A tryptophan in a surface loop, flanked by a serine and a proline, marks this site on the desampylating metalloprotease JAMM1. The binder is a nanobody. Nothing here was measured: the structures and outcomes all come from computational prediction.

Target: MLELGRAAYDAVLDHARADAPREACGALLGYCEDDRVLVEAVRRVPNVADAPRLTYELDPETTLSVFDEAEATGREVVGFYHSHPAGPAQMSDTDREEASWPGYVYVLASLAARPALLDAWTWTGERFEREAVVLRED

Starting nanobody: QVQLVESGGGLVQPGGSLRLSCVASGFTLRYYAMNWFRQAPGKEREFVAGVNIIYNRTYYADSVKGRFTVSRDDAKNTVYLQMNSLKPEDTGVYYCKRTGPSGTDDLWGQGTQVTVSS

Modelled complex:
């Protein structure tokens, strides 16, 4: 189960809309407890892919600084997000599976959906397992 | 030079044990996921086990959970795979892989053969 605050949820969608038609990407900061992942904050990371309308690549230096920030503030990087401005709402890229970190949550913002949606999966090392997305209010 | 070198493979009887090593050169492990994969003849590579170095969290494929243990020695820049209660279906070439957060900076080792046979 993935739990996000309203501000974090909105921030992912805002980033996805601002960067369209390029794929947006970034990091999710919070905690993992048992079967729950709590997202407290998100951080935008520049997409440095050669073809950013088709795929994403997190800028390495910015990503490292996000890990350092999380540590300094008593949080963890629990996952990452990216957007599909027009593509399907699914994790179907085989190369992305081999590039995914076991135990991490991967959030996809799908702008073609009406209304736009966040979907989440956890990569187990063998498969993406769908996560229920629970929106928390203040 | 940036590389990963696996060792410790061999021929072992069912129920036996092996310990694989993956020595990293030219980089430090901190900001990577370090994973073990295996490939049996005629099959695709499959995930076996891994460790997230920063948070020291380990992950296992269902088929090896409880039998295999991944660990590391930061001083030697090395990741290990302890394989216990080996079965014939564990036979294959075992690869160590470094994976960056977005799949960039990926690096594969050359592999080490593990054969479990009577």
């Amino acid at each position: 189960m993935l739990e996000l605050g309203r501000a974090a949820y909105d921030a992912v969608l805002d980033h996805a809309r601002a960067d369209a038609p390029r794929e947006a990407c970034g990091a999710l900061l919070g905690y993992c407890e048992d079967d729950r992942v709590l997202v407290e904050a998100v951080r935008r990371v520049p997409n440095v892919a050669d073809a950013p309308r088709l795929t994403y690549e997190l800028d390495p230096e910015t990503t490292l600084s996000v890990f350092d920030e999380a540590e300094a503030t008593g949080r963890e990087v629990v996952g990452f997000y990216h957007s599909h401005p027009a593509g399907p709402a699914q994790m179907s890229d085989t190369d992305r599976e081999e590039a995914s970190w076991p135990g991490y949550v991967y959030v996809l913002a799908s702008l073609a959906a009406r209304p736009a949606l966040l979907d989440a999966w956890t990569w187990t090392g063998e498969r993406f397992e769908r996560e229920a997305v629970v929106l928390r209010e203040d | 030079q940036v590389q990963l070198v696996e060792s410790g493979g061999g021929l072992v009887q069912p129920g036996g044990s092996l310990r694989l090593s993956c020595v990293a050169s030219g980089f430090t492990l901190r900001y990577y996921a370090m994973n073990w994969f295996r490939q049996a003849p005629g099959k695709e590579r499959e995930f076996v086990a891994g460790v997230n170095i920063i948070y020291n969290r380990t992950y296992y494929a269902d088929s090896v959970k409880g039998r295999f243990t991944v660990s590391r020695d930061d001083a030697k820049n090395t990741v290990y795979l302890q394989m216990n209660s080996l079965k014939p279906e564990d036979t294959g070439v075992y690869y160590c892989k470094r994976t960056g957060p977005s799949g960039t900076d990926d690096l594969w080792g050359q592999g080490t053969q593990v054969t479990v046979s009577s």

Numbering is sequential along each chain and follows no antibody scheme. The tryptophan is the target's W101, and the site also includes a helix bearing T63, L64, F67, D68 and E71. Each trial mutates the binder and is compared with the incumbent, the best design so far.

What would you expect from N52→Y + T104→Y? Expect much weaker predicted binding. In CDR2, Y52 lies against target W101 and Y104 but lacks the asparagine's hydrogen bond to the latter, while the new CDR3 tyrosine only grazes target E57. The pose shifts, perhaps to accommodate the added bulk.

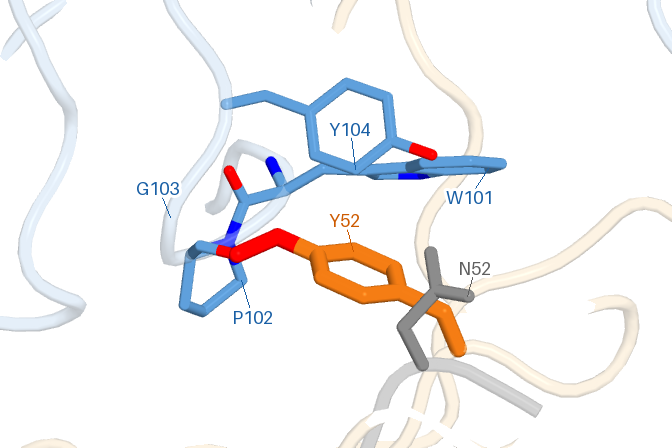
N52→Y with target W101, P102 and Y104, showing the old side chain in gray, the new in orange and the target in blue. Each close-up shows one of several predicted models, with close polar atoms joined by dashes; the text counts only contacts that most of the models share.

Which way does predicted affinity move with K97→N + T99→W + T104→M? Sharply downward, with no reliable placement of the binder. In CDR3, K97 had no steady contact, T104 touched target E57, and T99 sat against target W101, making a backbone hydrogen bond. Tryptophan may be too large there, though no single mutation can be blamed.

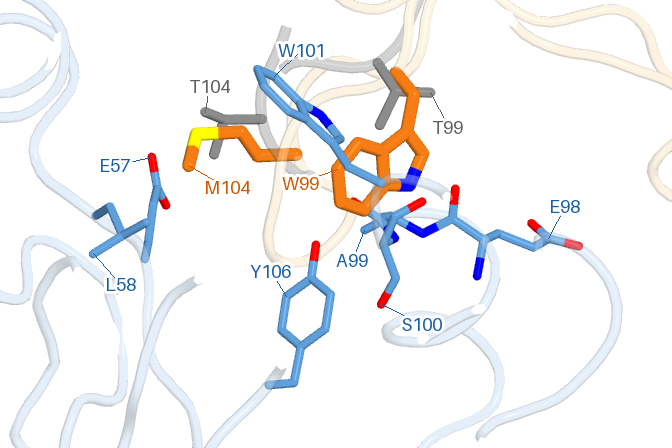
T99→W + T104→M overlaid on the incumbent's pose, with target E57, S100 and W101.

After Y32→D + Y55→F + T104→I, how well is the nanobody predicted to bind? Far less well, and its position becomes uncertain. Phenylalanine lacks the hydroxyl with which CDR2's Y55 presumably bonds to the backbone of target V77. That is one plausible cost, but Y32's light touch on target W101 and T104's contact with target E57 are also at stake.

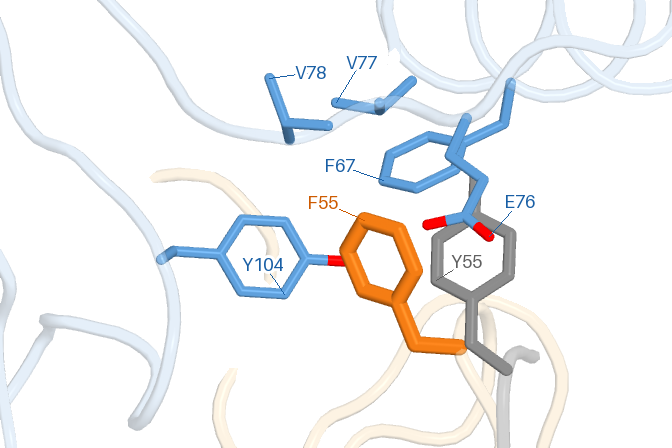
Y55→F overlaid on the incumbent's pose, with target F67, E76 and V77.

What should Y31→R + Y55→R + Y59→W do? Expect weaker modelled binding. In CDR1, R31 forms salt bridges with target D68 and E71 but gives up the tyrosine's contact with L64 and F67. R55 loses the bond to target V77, W59 extends to target T122 and T124, and the pose shifts. The new charge pairs apparently cannot repay the losses.

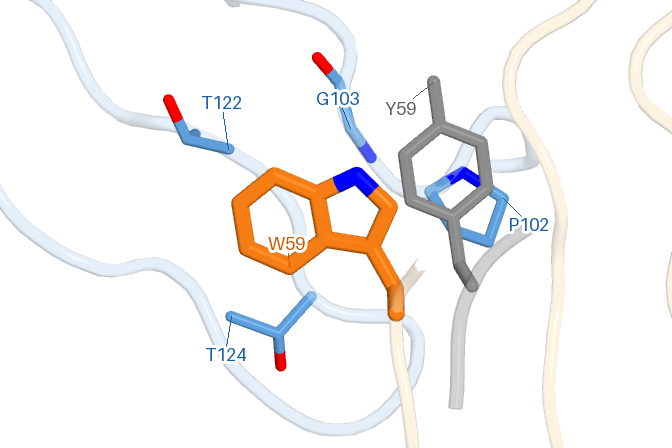
Y59→W with target P102, G103, T122 and T124.

Where does computed affinity go with Y32→V + A33→Y? It stays about where it is. In CDR1, V32 brushes target W101 as the tyrosine did, while Y33 adds target P102 to alanine's contact with W101. Binder N52 loses its hold on target Y104, so gains and losses may cancel. The starting design remains the incumbent.

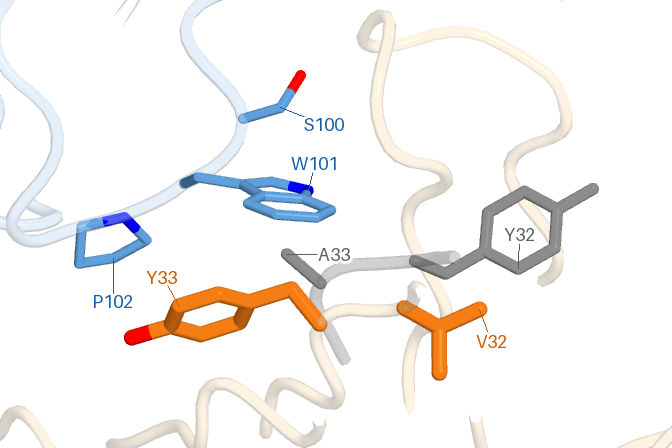
Y32→V + A33→Y with target S100, W101 and P102.

After S102→L, how does the binder fare? It is predicted to bind far less well, and no dependable pose emerges. This CDR3 serine touched target E57 and L58 and hydrogen-bonded to the L58 backbone. Leucine's side chain cannot make such a bond and may not fit the loop as it sits here.

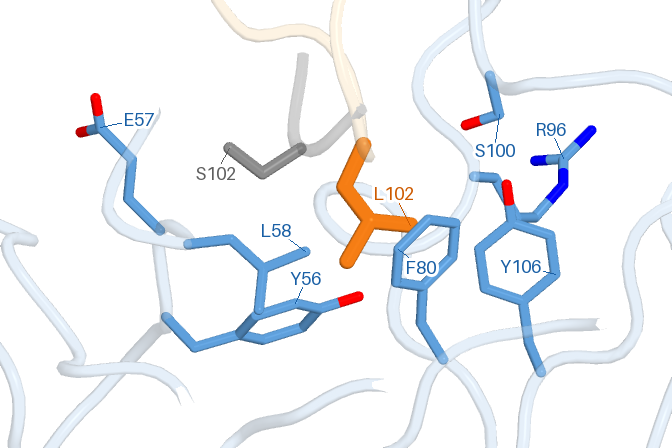
S102→L with target E57, L58 and F80.

What would you expect from Y31→D + P101→S + S102→Y? Expect a large drop in predicted binding, with the pose unresolved. Binder P101 had nestled among target T63, F80 and W101, a largely nonpolar spot that probably suits serine poorly. D31 also puts a negative charge where tyrosine bonded to target D68, and Y102 replaces the serine that bonded to target L58.

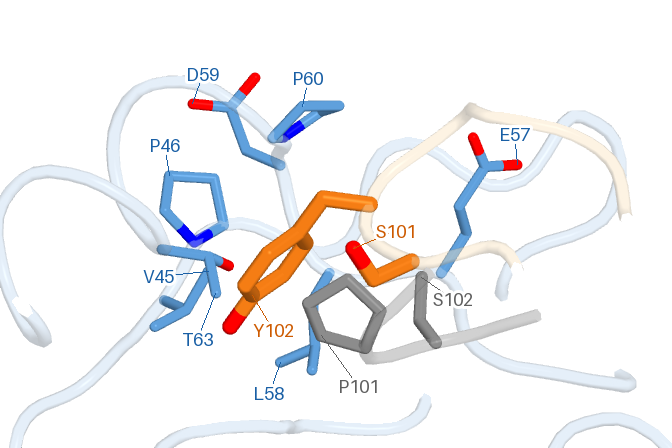
P101→S + S102→Y overlaid on the incumbent's pose, with target L58, P60 and T63.

Which way does modelled affinity move with Y59→I + P101→N + G103→I? Steeply downward, again without a trustworthy pose. CDR2 loses the ring that covered target P102 and G103. CDR3 loses both a rigid proline and a flexible glycine, which may together have set its shape.

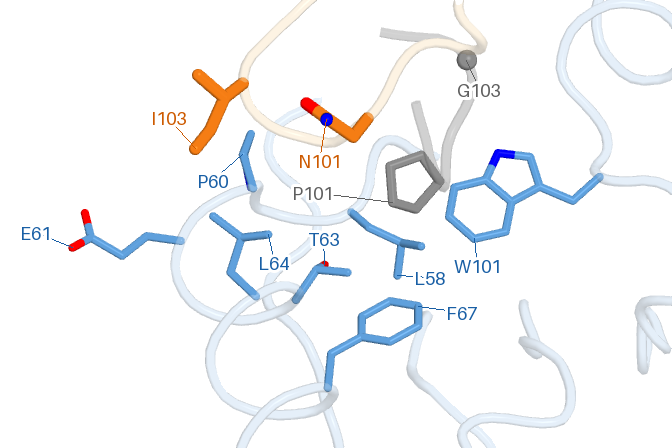
P101→N + G103→I overlaid on the incumbent's pose, with target T63, F67 and W101.

After T99→D + S102→A, how good is predicted binding? Much poorer. D99 keeps the backbone hydrogen bond to target W101 but now leans against S100. A102 only skims its neighbours and loses serine's bond to target L58. A looser CDR3 fit may be the cause.

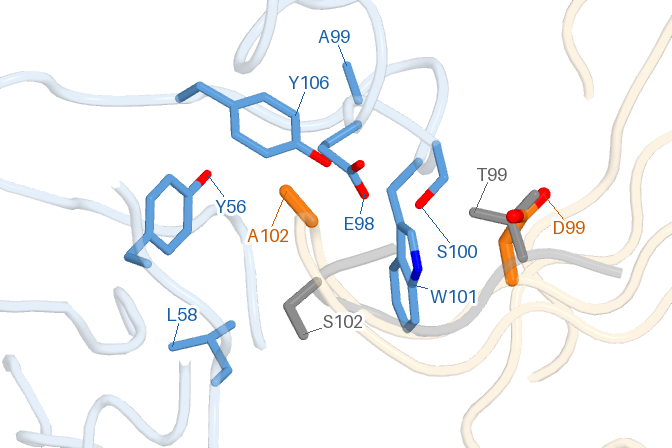
T99→D + S102→A with target L58, S100 and W101.

What should follow from I54→S + T99→R + S102→A? Expect far weaker predicted binding and no settled placement. In CDR2, serine removes the hydrophobic side chain that met target F67. Arginine may crowd threonine's place beside target W101, and alanine again removes the hydroxyl near target L58.

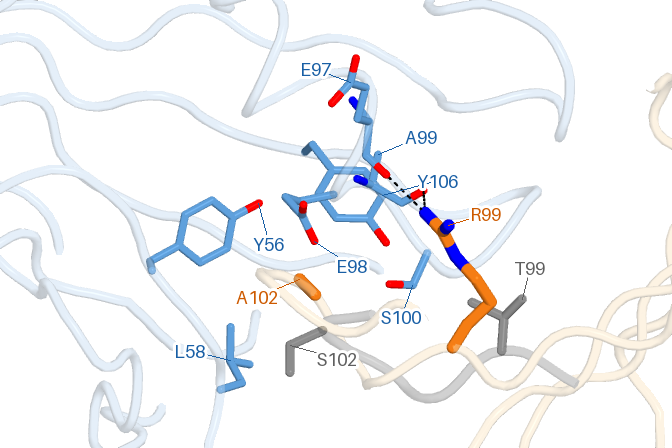
T99→R + S102→A overlaid on the incumbent's pose, with target L58, E98 and S100.

In which direction does computed affinity move with G100→D + D106→H? Upward, making this the incumbent. D100 keeps glycine's backbone bond to target W101, and H106 grazes target S100 where aspartate grazed E98. Binder P101 gains contact with target F67, but R30 loses its salt bridge to target E71 and T99 its bond to W101. The contacts do not clearly explain the gain, though CDR3 may sit better.

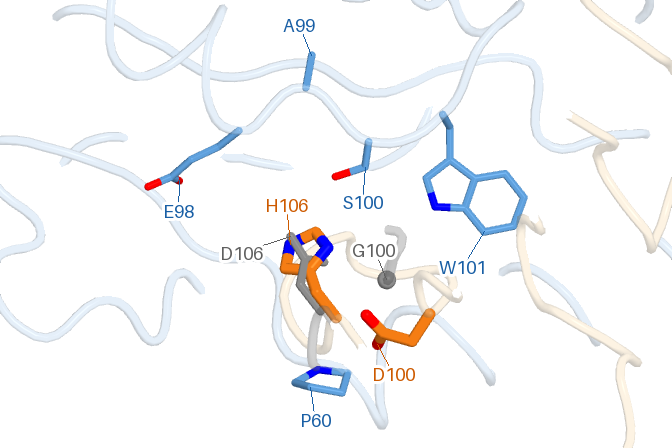
G100→D + D106→H with target E98, S100 and W101.

After L29→S + N52→I + T99→S, how well should the nanobody bind? Better, by prediction, and all three mutations are carried forward. I52 trades the hydrogen bond to target Y104 for nonpolar contact with that ring, while still touching target W101. The smaller S99 restores the backbone bond to W101. Position 29 makes no steady contact either way, but nearby R30 regains target E71. The credit cannot be divided.

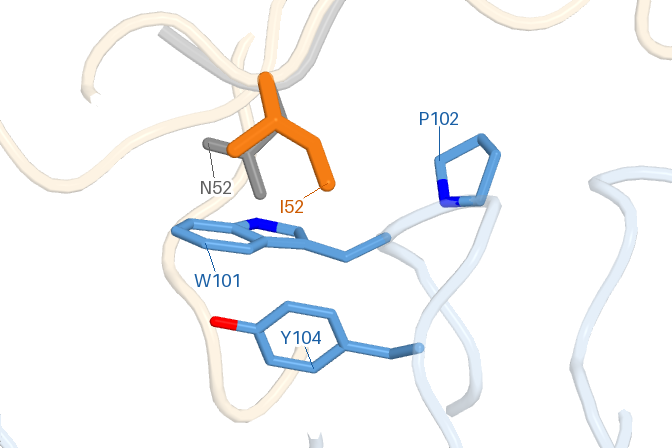
N52→I with target W101, P102 and Y104.

What would you expect from S99→Y + P101→M? Expect much weaker computed binding. Y99 rests against target S100 and forfeits the backbone bond to W101. M101 reaches target T63 and L64 but leaves F80. As in earlier trials, enlarging position 99 accompanies a loss, suggesting that room is limited.

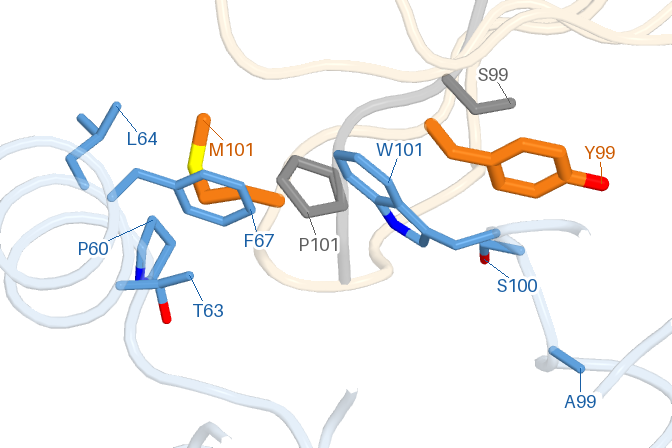
S99→Y + P101→M with target T63, L64, S100 and W101.

Where does predicted affinity go with P101→I? Downward. Isoleucine keeps target F67 and gains T63 and L64, but loses F80 and W101, and binder D100 loses its backbone bond to W101. Since both side chains are nonpolar, proline's advantage probably lies in shaping the loop.

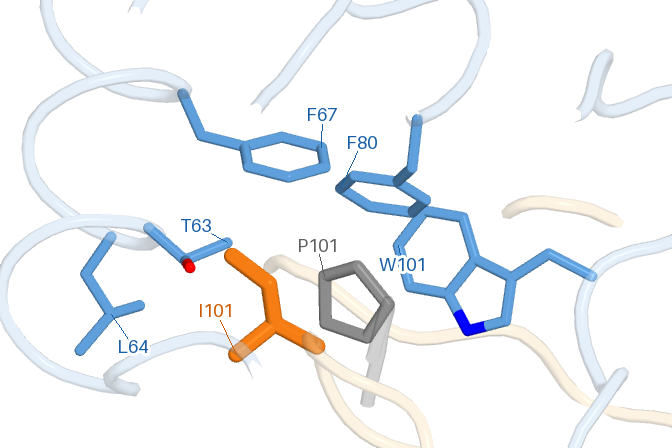
P101→I with target T63, F67, F80 and W101.

After S102→L on the present incumbent, how well is it predicted to bind? Better, and the mutation is kept. Serine now merely touches target L58, with no hydrogen bond to lose, whereas leucine reaches L58, T63 and F80. The same mutation fared badly in the starting design, so the intervening changes have probably positioned CDR3 to use a hydrophobic side chain.

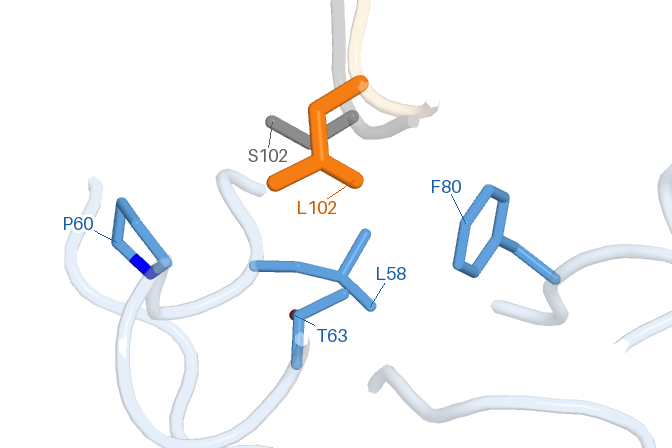
S102→L with target L58, T63 and F80.

The best design overall carries L29→S + N52→I + T99→S + G100→D + S102→L + D106→H. Its modelled interface is confident, and it is predicted to bind far better than the start.

Final nanobody: QVQLVESGGGLVQPGGSLRLSCVASGFTSRYYAMNWFRQAPGKEREFVAGVIIIYNRTYYADSVKGRFTVSRDDAKNTVYLQMNSLKPEDTGVYYCKRSDPLGTDHLWGQGTQVTVSS

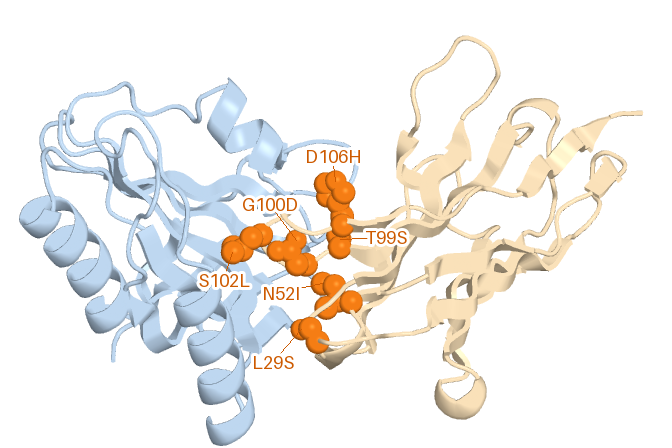
The final complex, with the target pale blue, the binder pale orange and the mutated side chains as orange spheres.

The predictions favor a binder that surrounds target W101. In CDR3, that means a small residue at 99, backbone hydrogen bonds from 99 and 100, and proline at 101. Leucine at 102 suits target L58, T63 and F80, but only with the other retained mutations in place. A moderately sized nonpolar residue at 52 also fits beside the tryptophan.

Around this core, the favored design keeps Y31 on the target's helix, Y55 bonded to the target's V77 backbone, and Y59 and framework F47 against target P102. Binder R30, R57 and D62 pair with target E71, E76 and R127, respectively. The predictions discourage replacing the binder's proline at 101 and, less certainly because the mutations came in groups, putting bulk or charge at 99 or swapping tyrosines 31 and 55 for charged residues.